# Substitutions in a nanobody against ferrous iron transport protein A

The target was ferrous iron transport protein A from a Saprospiraceae bacterium.

Target sequence: MSIELNRPYIILTIRDHELAARMVALGICPGTEFRMVRSHKYMSTYIIEVQGRQFALRREELDQIMFQ

Starting nanobody, numbered sequentially along the chain: QVQLQESGGGLVQPGGSLRLSCAASGFTVRTAVMGWFRQAPGKEREFVAASLSSAGVTNYADSVKGRFTISTDNAKNTVYLQMNSLNSGDTAVYYCAANRGKPVNVREASGYDYWGQGTQVTVSS

Structure prediction before any mutation:
Amino acid sequence: MSIELNRPYIILTIRDHELAARMVALGICPGTEFRMVRSHKYMSTYIIEVQGRQFALRREELDQIMFQ
Amino acid sequence: QVQLQESGGGLVQPGGSLRLSCAASGFTVRTAVMGWFRQAPGKEREFVAASLSSAGVTNYADSVKGRFTISTDNAKNTVYLQMNSLNSGDTAVYYCAANRGKPVNVREASGYDYWGQGTQVTVSS
Repeated sequence: MSIELNRPYIILTIRDHELAARMVALGICPGTEFRMVRSHKYMSTYIIEVQGRQFALRREELDQIMFQ
Repeated sequence: QVQLQESGGGLVQPGGSLRLSCAASGFTVRTAVMGWFRQAPGKEREFVAASLSSAGVTNYADSVKGRFTISTDNAKNTVYLQMNSLNSGDTAVYYCAANRGKPVNVREASGYDYWGQGTQVTVSS
């Protein structure tokens, strides 16, 4: 499964409940749009943008996002 | 080791109903993203519905919203697709699919790692 750079997606849910709470506090929540700005798959670092703000995610965190 | 087996397809008249089942083994459906896709002859496989039972989340293609319902029976490790008000545009092979822990665009087939063999649904005039 690949996420295309700069393509908008809609977050449906975040699978892990504790992570979901932390991400919601940062503005990464169900129903909001996100897009992948940068992907360093070999370094396991992924930069997403949500509502104009950028967030660095590890692969384990990215894996928790269910989107459309 | 992971297996998905669809059943319940068949021939139905327009306006009729069918219930598809997807029995899963080798993983627990409650915490997986489960999807239904369909493929008509000469067309690409298209998204129908998806769910994550543990989060109570469902998602439907616009063409089936209000007519189809995805659900789960966690005790039987089985996902269902209740299809009502069927029309000729619903004729296709229906596939069950699963994603167990990777990021997933639920509407894209590439987001699912495991697939069943499919069950034929034919809506005839």

All structures and binding outcomes described here are computed predictions, not measurements.

## N99D

The binder's N99, in CDR3, formed a hydrogen bond with R15 in a loop of the target. Against the target, N99D made for a worse predicted binder, and the starting design remained the incumbent, the best design so far. The variant could not be placed reliably on the target. An acid beside an arginine might seem a natural match, and no contacts were available to explain why it fell short.

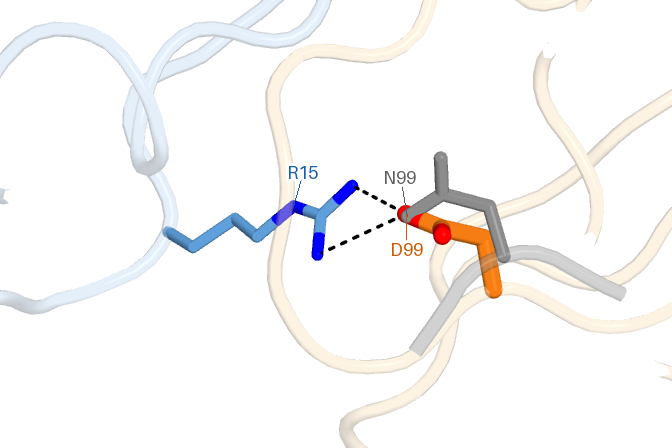
N99D near target R15, with the old side chain gray, the new one orange and target residues blue, as in all close-ups. The close-ups each come from a single predicted structure, whose polar contacts are dashed; only those that persist from model to model count as bonds in the text.

## A55K

In CDR2, A55 only grazed the target's T13. Following A55K, the complex showed improved predicted binding, and this design became the incumbent. The lysine lay against target T13 and R15 and hydrogen-bonded to the backbone of I14. Its length probably let it reach surface and a polar partner that were beyond alanine's methyl group.

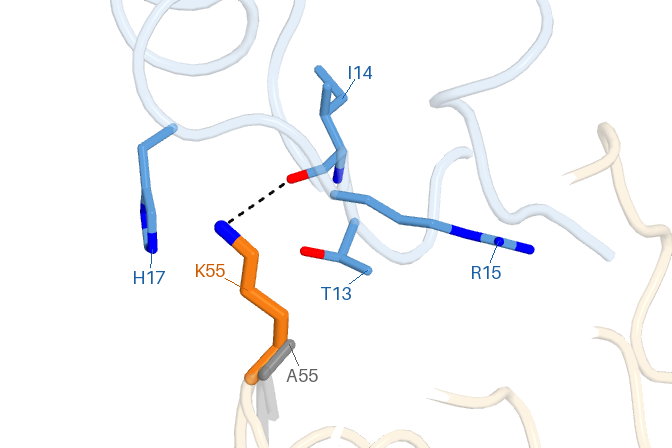
A55K beside target T13, I14, R15 and H17.

## K102H/P103Y

In CDR3, K102 made a backbone hydrogen bond to target R15, while P103 rested against target I3, L62 and D63. Relative to the incumbent, K102H/P103Y was predicted to favor complex formation strongly, and both substitutions were carried forward.

H102 kept the bond to R15. Y103 retained proline's partners, added target M1, R59 and F67, and hydrogen-bonded to the M1 backbone. Its own backbone also bonded with D63. The binder's K55 and R100 lost contacts with R15. Tyrosine offers a broad ring and the backbone NH that proline lacks, which plausibly explained the gain, although this design did not separate the two substitutions.

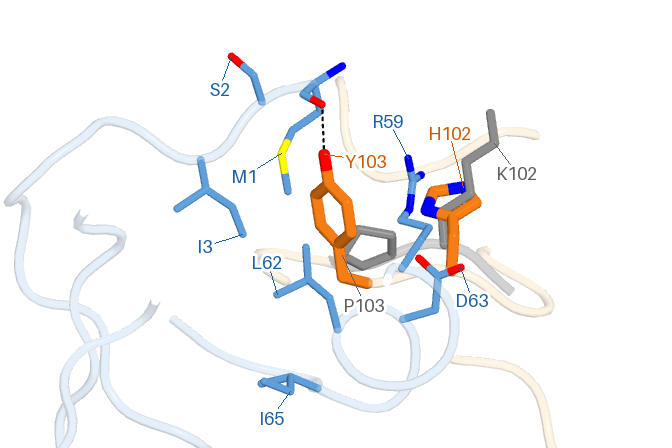
K102H/P103Y with target M1, I3, R59, L62 and D63.

## K55Y

In the incumbent, K55 touched target T13, bonded to the I14 backbone and now formed a salt bridge with D16. Were the binder to take on K55Y, the predicted result would be a large loss of binding, so lysine stayed. Modeling gave no dependable complex. A rigid, neutral ring probably could not reproduce the polar contacts of a flexible chain with a positive tip.

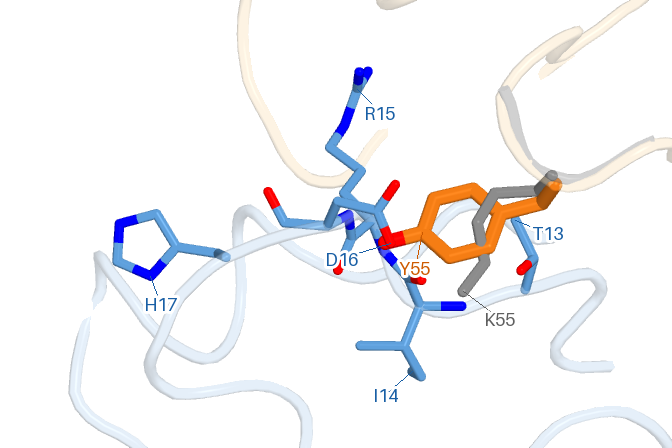
K55Y laid onto the earlier design's pose, near target T13, I14 and D16.

## K55R/G101A

The binder's K55 engaged target T13, I14 and D16, while G101 in CDR3 lay at the fringe of target R15 and D63. K55R/G101A made for a better predicted binder and became the incumbent.

R55 kept the T13 contact and the I14 bond and lay against target R15 and H17, though without the D16 salt bridge. A101 remained as peripheral as glycine had been. Elsewhere, the binder's L52 met R15, and the backbones of N99 and R100 gained hydrogen bonds to it. Arginine's broad tip may have covered more surface, or alanine may have steadied CDR3; the credit could not be divided.

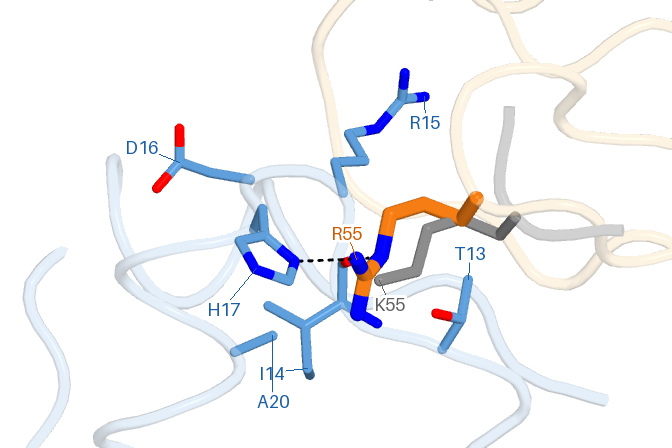
K55R among target T13, I14, R15, D16 and H17.

## R55N/N59R

R55 spanned target T13, I14, R15 and H17. The binder's N59, also in CDR2, touched target L12 and hydrogen-bonded to Q68. Following R55N/N59R, predicted binding was severely impaired, and neither substitution was kept. The variant's position on the target was uncertain. Shortening residue 55 could have withdrawn its contacts, and lengthening residue 59 could have crowded its site.

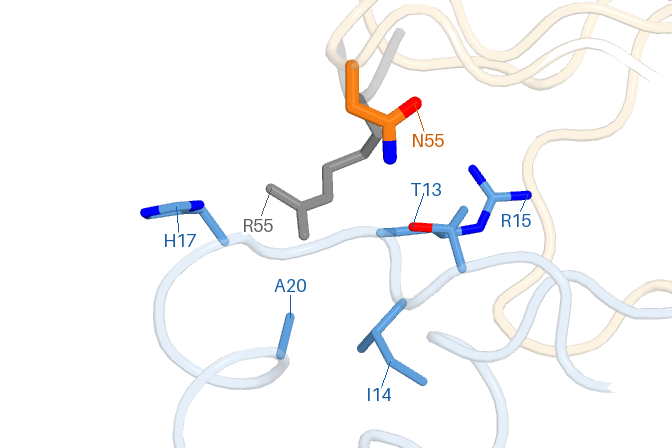
R55N laid onto the earlier design's pose, near target T13, I14, R15 and H17.

## T31Y/N99W

T31 in CDR1 bonded to target R15 through its backbone, and N99 did so through both backbone and side chain. Relative to the incumbent, T31Y/N99W was predicted to disfavor complex formation strongly and was discarded. No trustworthy arrangement of the two proteins emerged. The large rings may have obstructed the site that received R15, though either one alone might have been responsible.

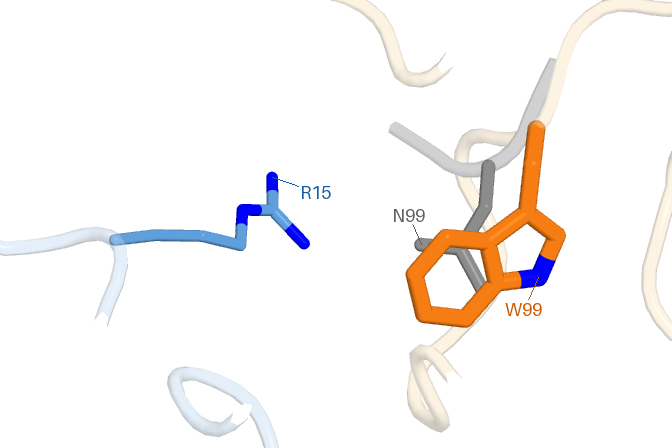
N99W beside target R15.

## N105S/V106I

In CDR3, N105 lay against target F67 and Q68. V106 touched target L12 and M66 and shared a backbone hydrogen bond with F67. With N105S/V106I, the predicted result was a large loss of binding, and the incumbent stood.

I106 preserved valine's contacts, but S105 no longer reached Q68. The binder's N59 also lost target L12, and its R107 no longer rested on Q68. Even these modest changes in size seemed to loosen the fit along the target's strands, though their separate effects were unknown.

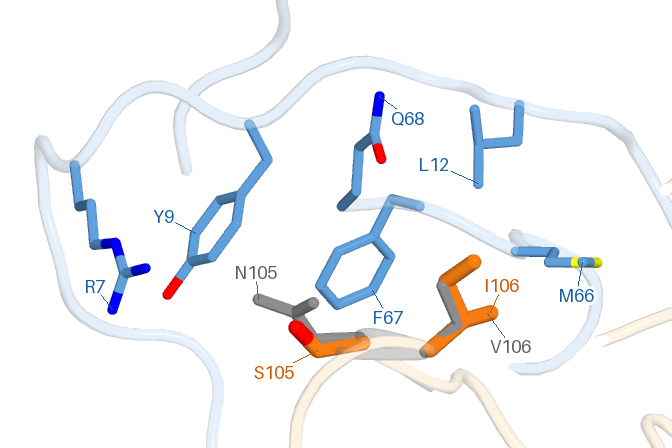
N105S/V106I along target L12, M66, F67 and Q68.

## Y103D

The binder's Y103 lay among target M1, I3, R59, L62, D63 and F67. Against the target, Y103D made for a much worse predicted binder, so tyrosine was retained. The model could not settle on a credible complex. Aspartate removed the ring from a largely nonpolar patch and probably brought a negative charge close to target D63.

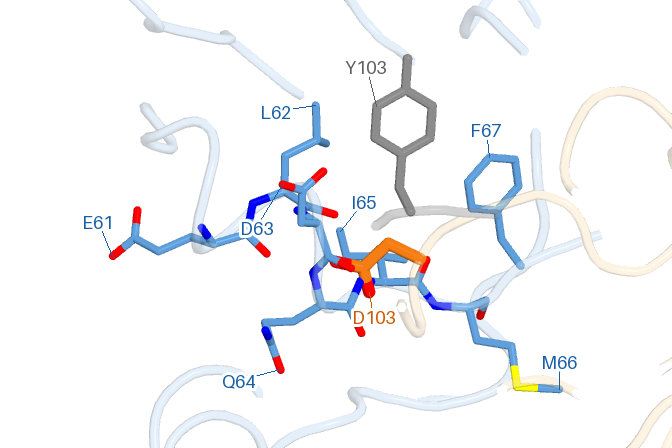
Y103D laid onto the earlier design's pose, near target L62, D63 and F67.

## V33Y/S54T

V33 in CDR1 rested against target M66, while S54 in CDR2 only brushed target R15. Following V33Y/S54T, the complex showed greatly impaired predicted binding, and the pair was dropped. No binding geometry could be assigned with confidence. Tyrosine, by far the larger change, may have overfilled the space beside M66, but a contribution from threonine could not be excluded.

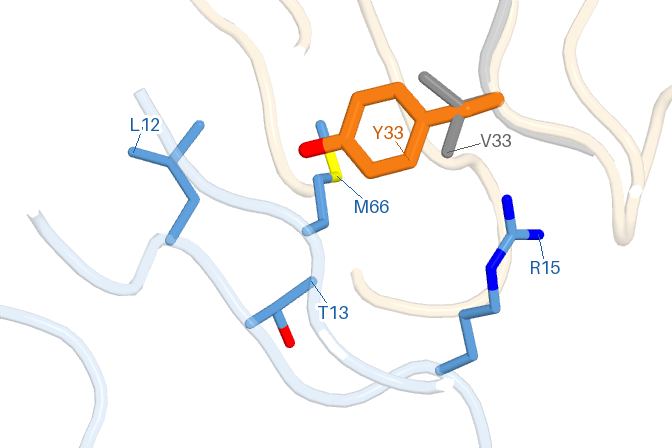
V33Y laid onto the earlier design's pose, near target L12, T13, R15 and M66.

## N59W

The binder's N59 combined a contact with target L12 and a hydrogen bond to Q68. N59W was predicted to weigh heavily against complex formation, and asparagine stayed. This variant also lacked a reliable placement. Together with the earlier design containing N59R, it suggested that the site suited a compact polar group better than a bulky one.

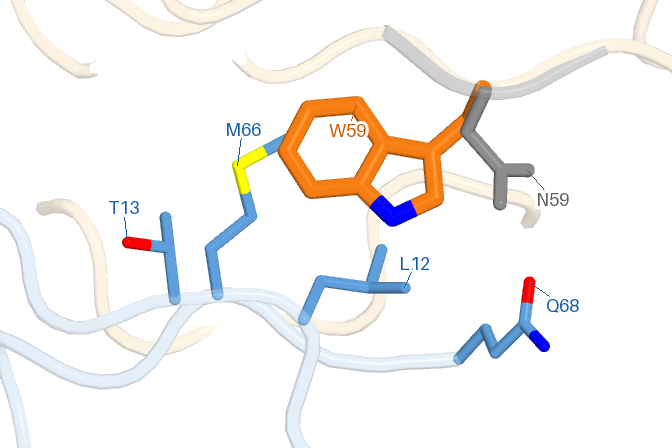
N59W laid onto the earlier design's pose, near target L12, M66 and Q68.

## A101G/Y103P

A101 made only glancing contact with target R15 and D63, whereas Y103 stretched across the patch formed by target M1, I3, R59, L62, D63 and F67. Were the binder to revert through A101G/Y103P, the predicted result would be a large loss of binding. The incumbent was kept.

G101 remained marginal. P103 touched only I3, L62 and D63, without tyrosine's hydrogen bonds, and the binder's H102 no longer lay against D63. The lost contacts pointed to position 103 as the main cause, although glycine may also have loosened the loop.

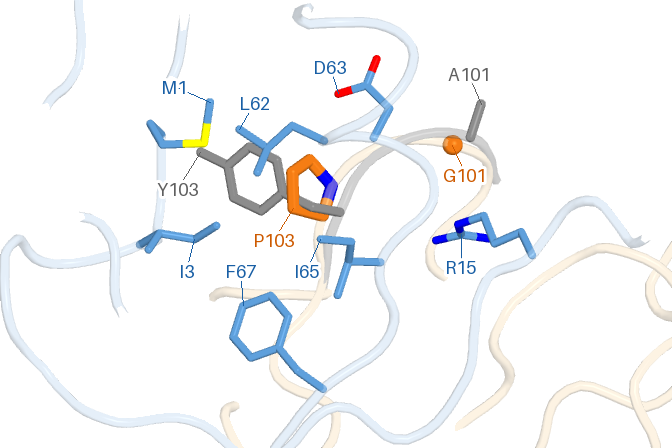
A101G/Y103P with target M1, I3, R15, L62, D63 and F67.

## H102R

The binder's H102 touched target M1 and D63 and bonded through its backbone to R15. Against the target, H102R made for an essentially unchanged predicted binder, and histidine stayed. Arginine preserved the backbone bond but gave up the other contacts and brought its positive charge near target R59. This tolerance suggested that the backbone mattered more here than the side chain.

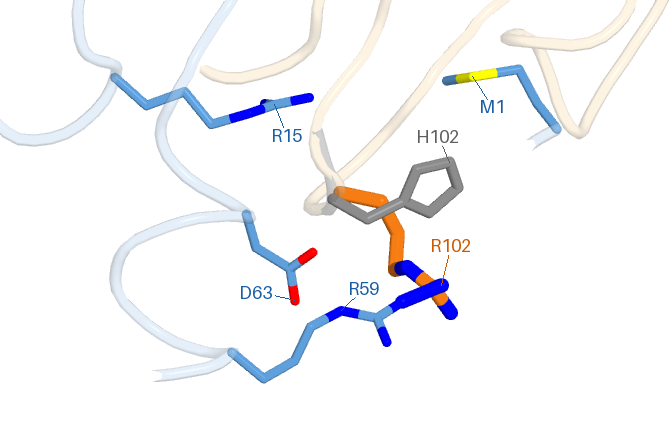
H102R near target M1, R15, R59 and D63.

## Y103S

The binder's Y103 joined extensive ring contacts with hydrogen bonds to target M1 and D63. Following Y103S, the complex showed impaired predicted binding, and the substitution was not kept. Serine still touched D63 and bonded to its backbone, but lost target M1, I3, R59, L62 and F67. This single change supported a role for the tyrosine side chain itself. The penalty was milder than with aspartate, perhaps because serine introduced no charge.

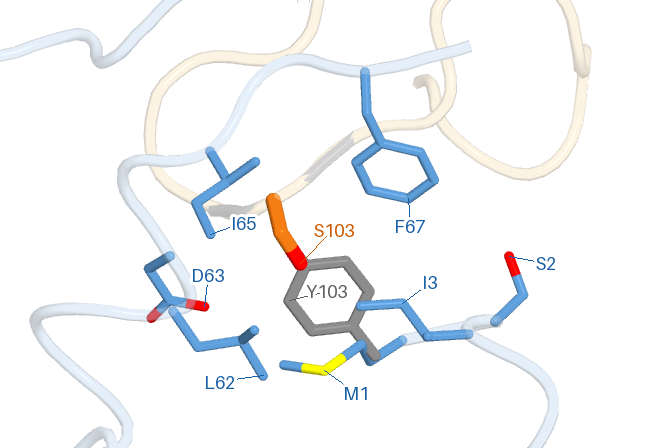
Y103S with target M1, I3, L62, D63 and F67.

## V33I/N99Y

V33 lay against target M66, and N99 was hydrogen-bonded to target R15. Relative to the incumbent, V33I/N99Y was predicted to make complex formation much less favorable and was set aside.

I33 kept M66 and reached R15, but Y99 only skimmed R15 and made no hydrogen bonds to it. The binder's H102 lost its contact with target D63, while V104 lost both its M66 contact and its backbone bond with I65. Added bulk at one or both positions had apparently shifted CDR3 away from the target's strand.

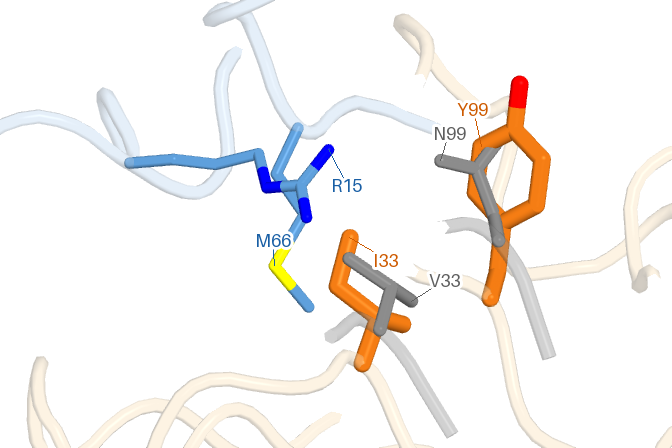
V33I/N99Y beside target R15 and M66.

## V106M

The binder's V106 sat against target L12 and M66, with its backbone paired to F67. With V106M, the predicted result was a large loss of binding, so valine remained. The complex could not be modeled convincingly. Methionine is also nonpolar, but it is longer and lacks the branching that favors an extended backbone. Length may have mattered most, since the design with the branched but larger isoleucine had also fared poorly.

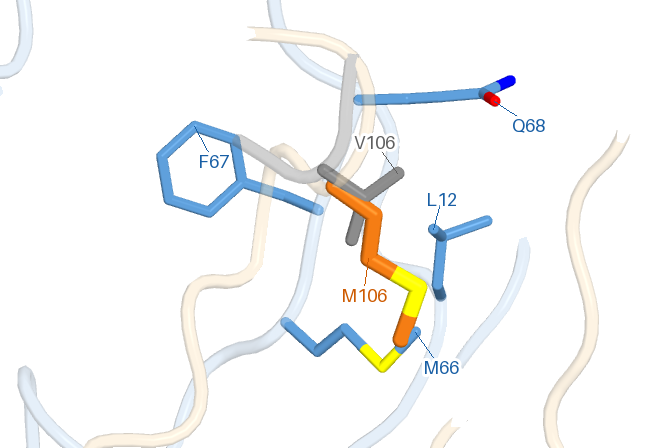
V106M laid onto the earlier design's pose, near target L12, M66 and F67.

## N99K

N99 held target R15 through both its side chain and its backbone. N99K made for a worse predicted binder, and the incumbent stood. Lysine kept only the backbone bond. The binder's H102 gained a hydrogen bond to target D63, while Y103 lost one. Charge repulsion with R15 may have contributed, but aspartate had also been unfavorable, so the likelier common requirement was asparagine's small, neutral amide.

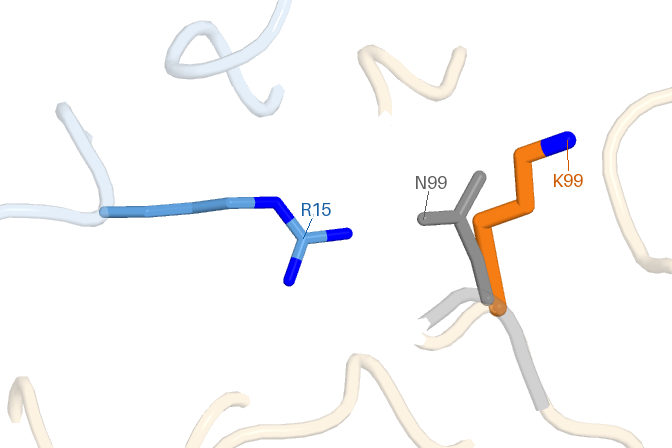
N99K beside target R15.

## R55A/H102R

R55 contacted target T13, R15 and H17 and bonded to the I14 backbone, while H102 touched target M1 and D63 and bonded to R15. Following R55A/H102R, predicted binding was impaired, and the incumbent was retained. A55 merely grazed T13, and R102 again kept its backbone bond while approaching target R59. Because H102R alone had made little difference, the loss most likely came from removing the arginine at 55.

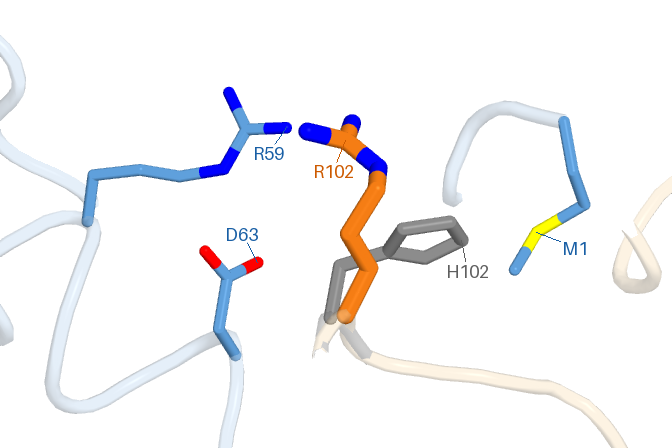
H102R near target M1, R59 and D63.

## The resulting design

The best design overall carried A55R, G101A, K102H and P103Y. It was predicted to bind far better than the starting nanobody, and its interface was modeled with confidence.

Final sequence: QVQLQESGGGLVQPGGSLRLSCAASGFTVRTAVMGWFRQAPGKEREFVAASLSSRGVTNYADSVKGRFTISTDNAKNTVYLQMNSLNSGDTAVYYCAANRAHYVNVREASGYDYWGQGTQVTVSS

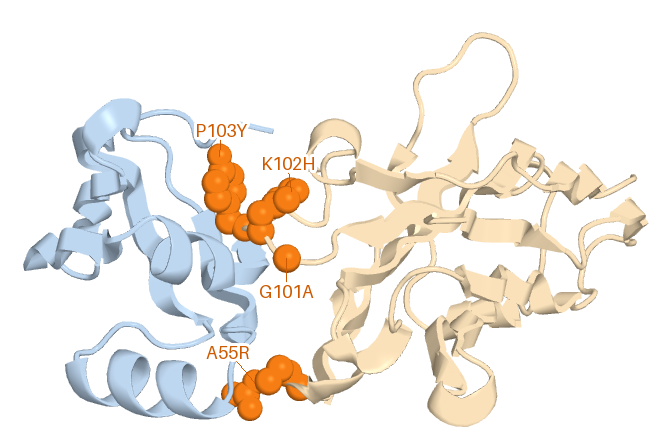
The whole final complex, with the target pale blue, the binder pale orange and the side chains that differ from the start as orange spheres.

## What the target wants from a binder

The predictions favored a CDR3 that paired its backbone with the target's strand, through V104 and V106 to target I65 and F67. Compact nonpolar binder residues, V33, L52, V57, V104 and V106, surrounded target M66. Farther along CDR3, N105 and R107 met target Q68, and E108 formed a salt bridge with target R7. Of these binder residues, L52, V57, V104, R107 and E108 were never varied.

Two binder positions rewarded larger side chains. At 103, the predictions favored tyrosine, whose ring covered the patch around target M1, I3, L62 and F67 while its backbone bonded to D63. At 55, they favored a long, positively charged residue, arginine or lysine, that could reach the target's I14 backbone. Asparagine remained the preference at binder positions 59 and 99, facing target Q68 and R15 respectively. Position 102 accepted histidine or arginine, and the separate value of A101 was unresolved.

The predictions argued against small or acidic residues at 103, tyrosine or alanine at 55, either charge at 99, tryptophan at 59 and methionine at 106. Designs with added bulk at 31, 33 or 99 also fared poorly, though only paired substitutions tested this. Extra size appeared useful where it reached uncovered target surface, and costly around the already close fit at target R15 and M66.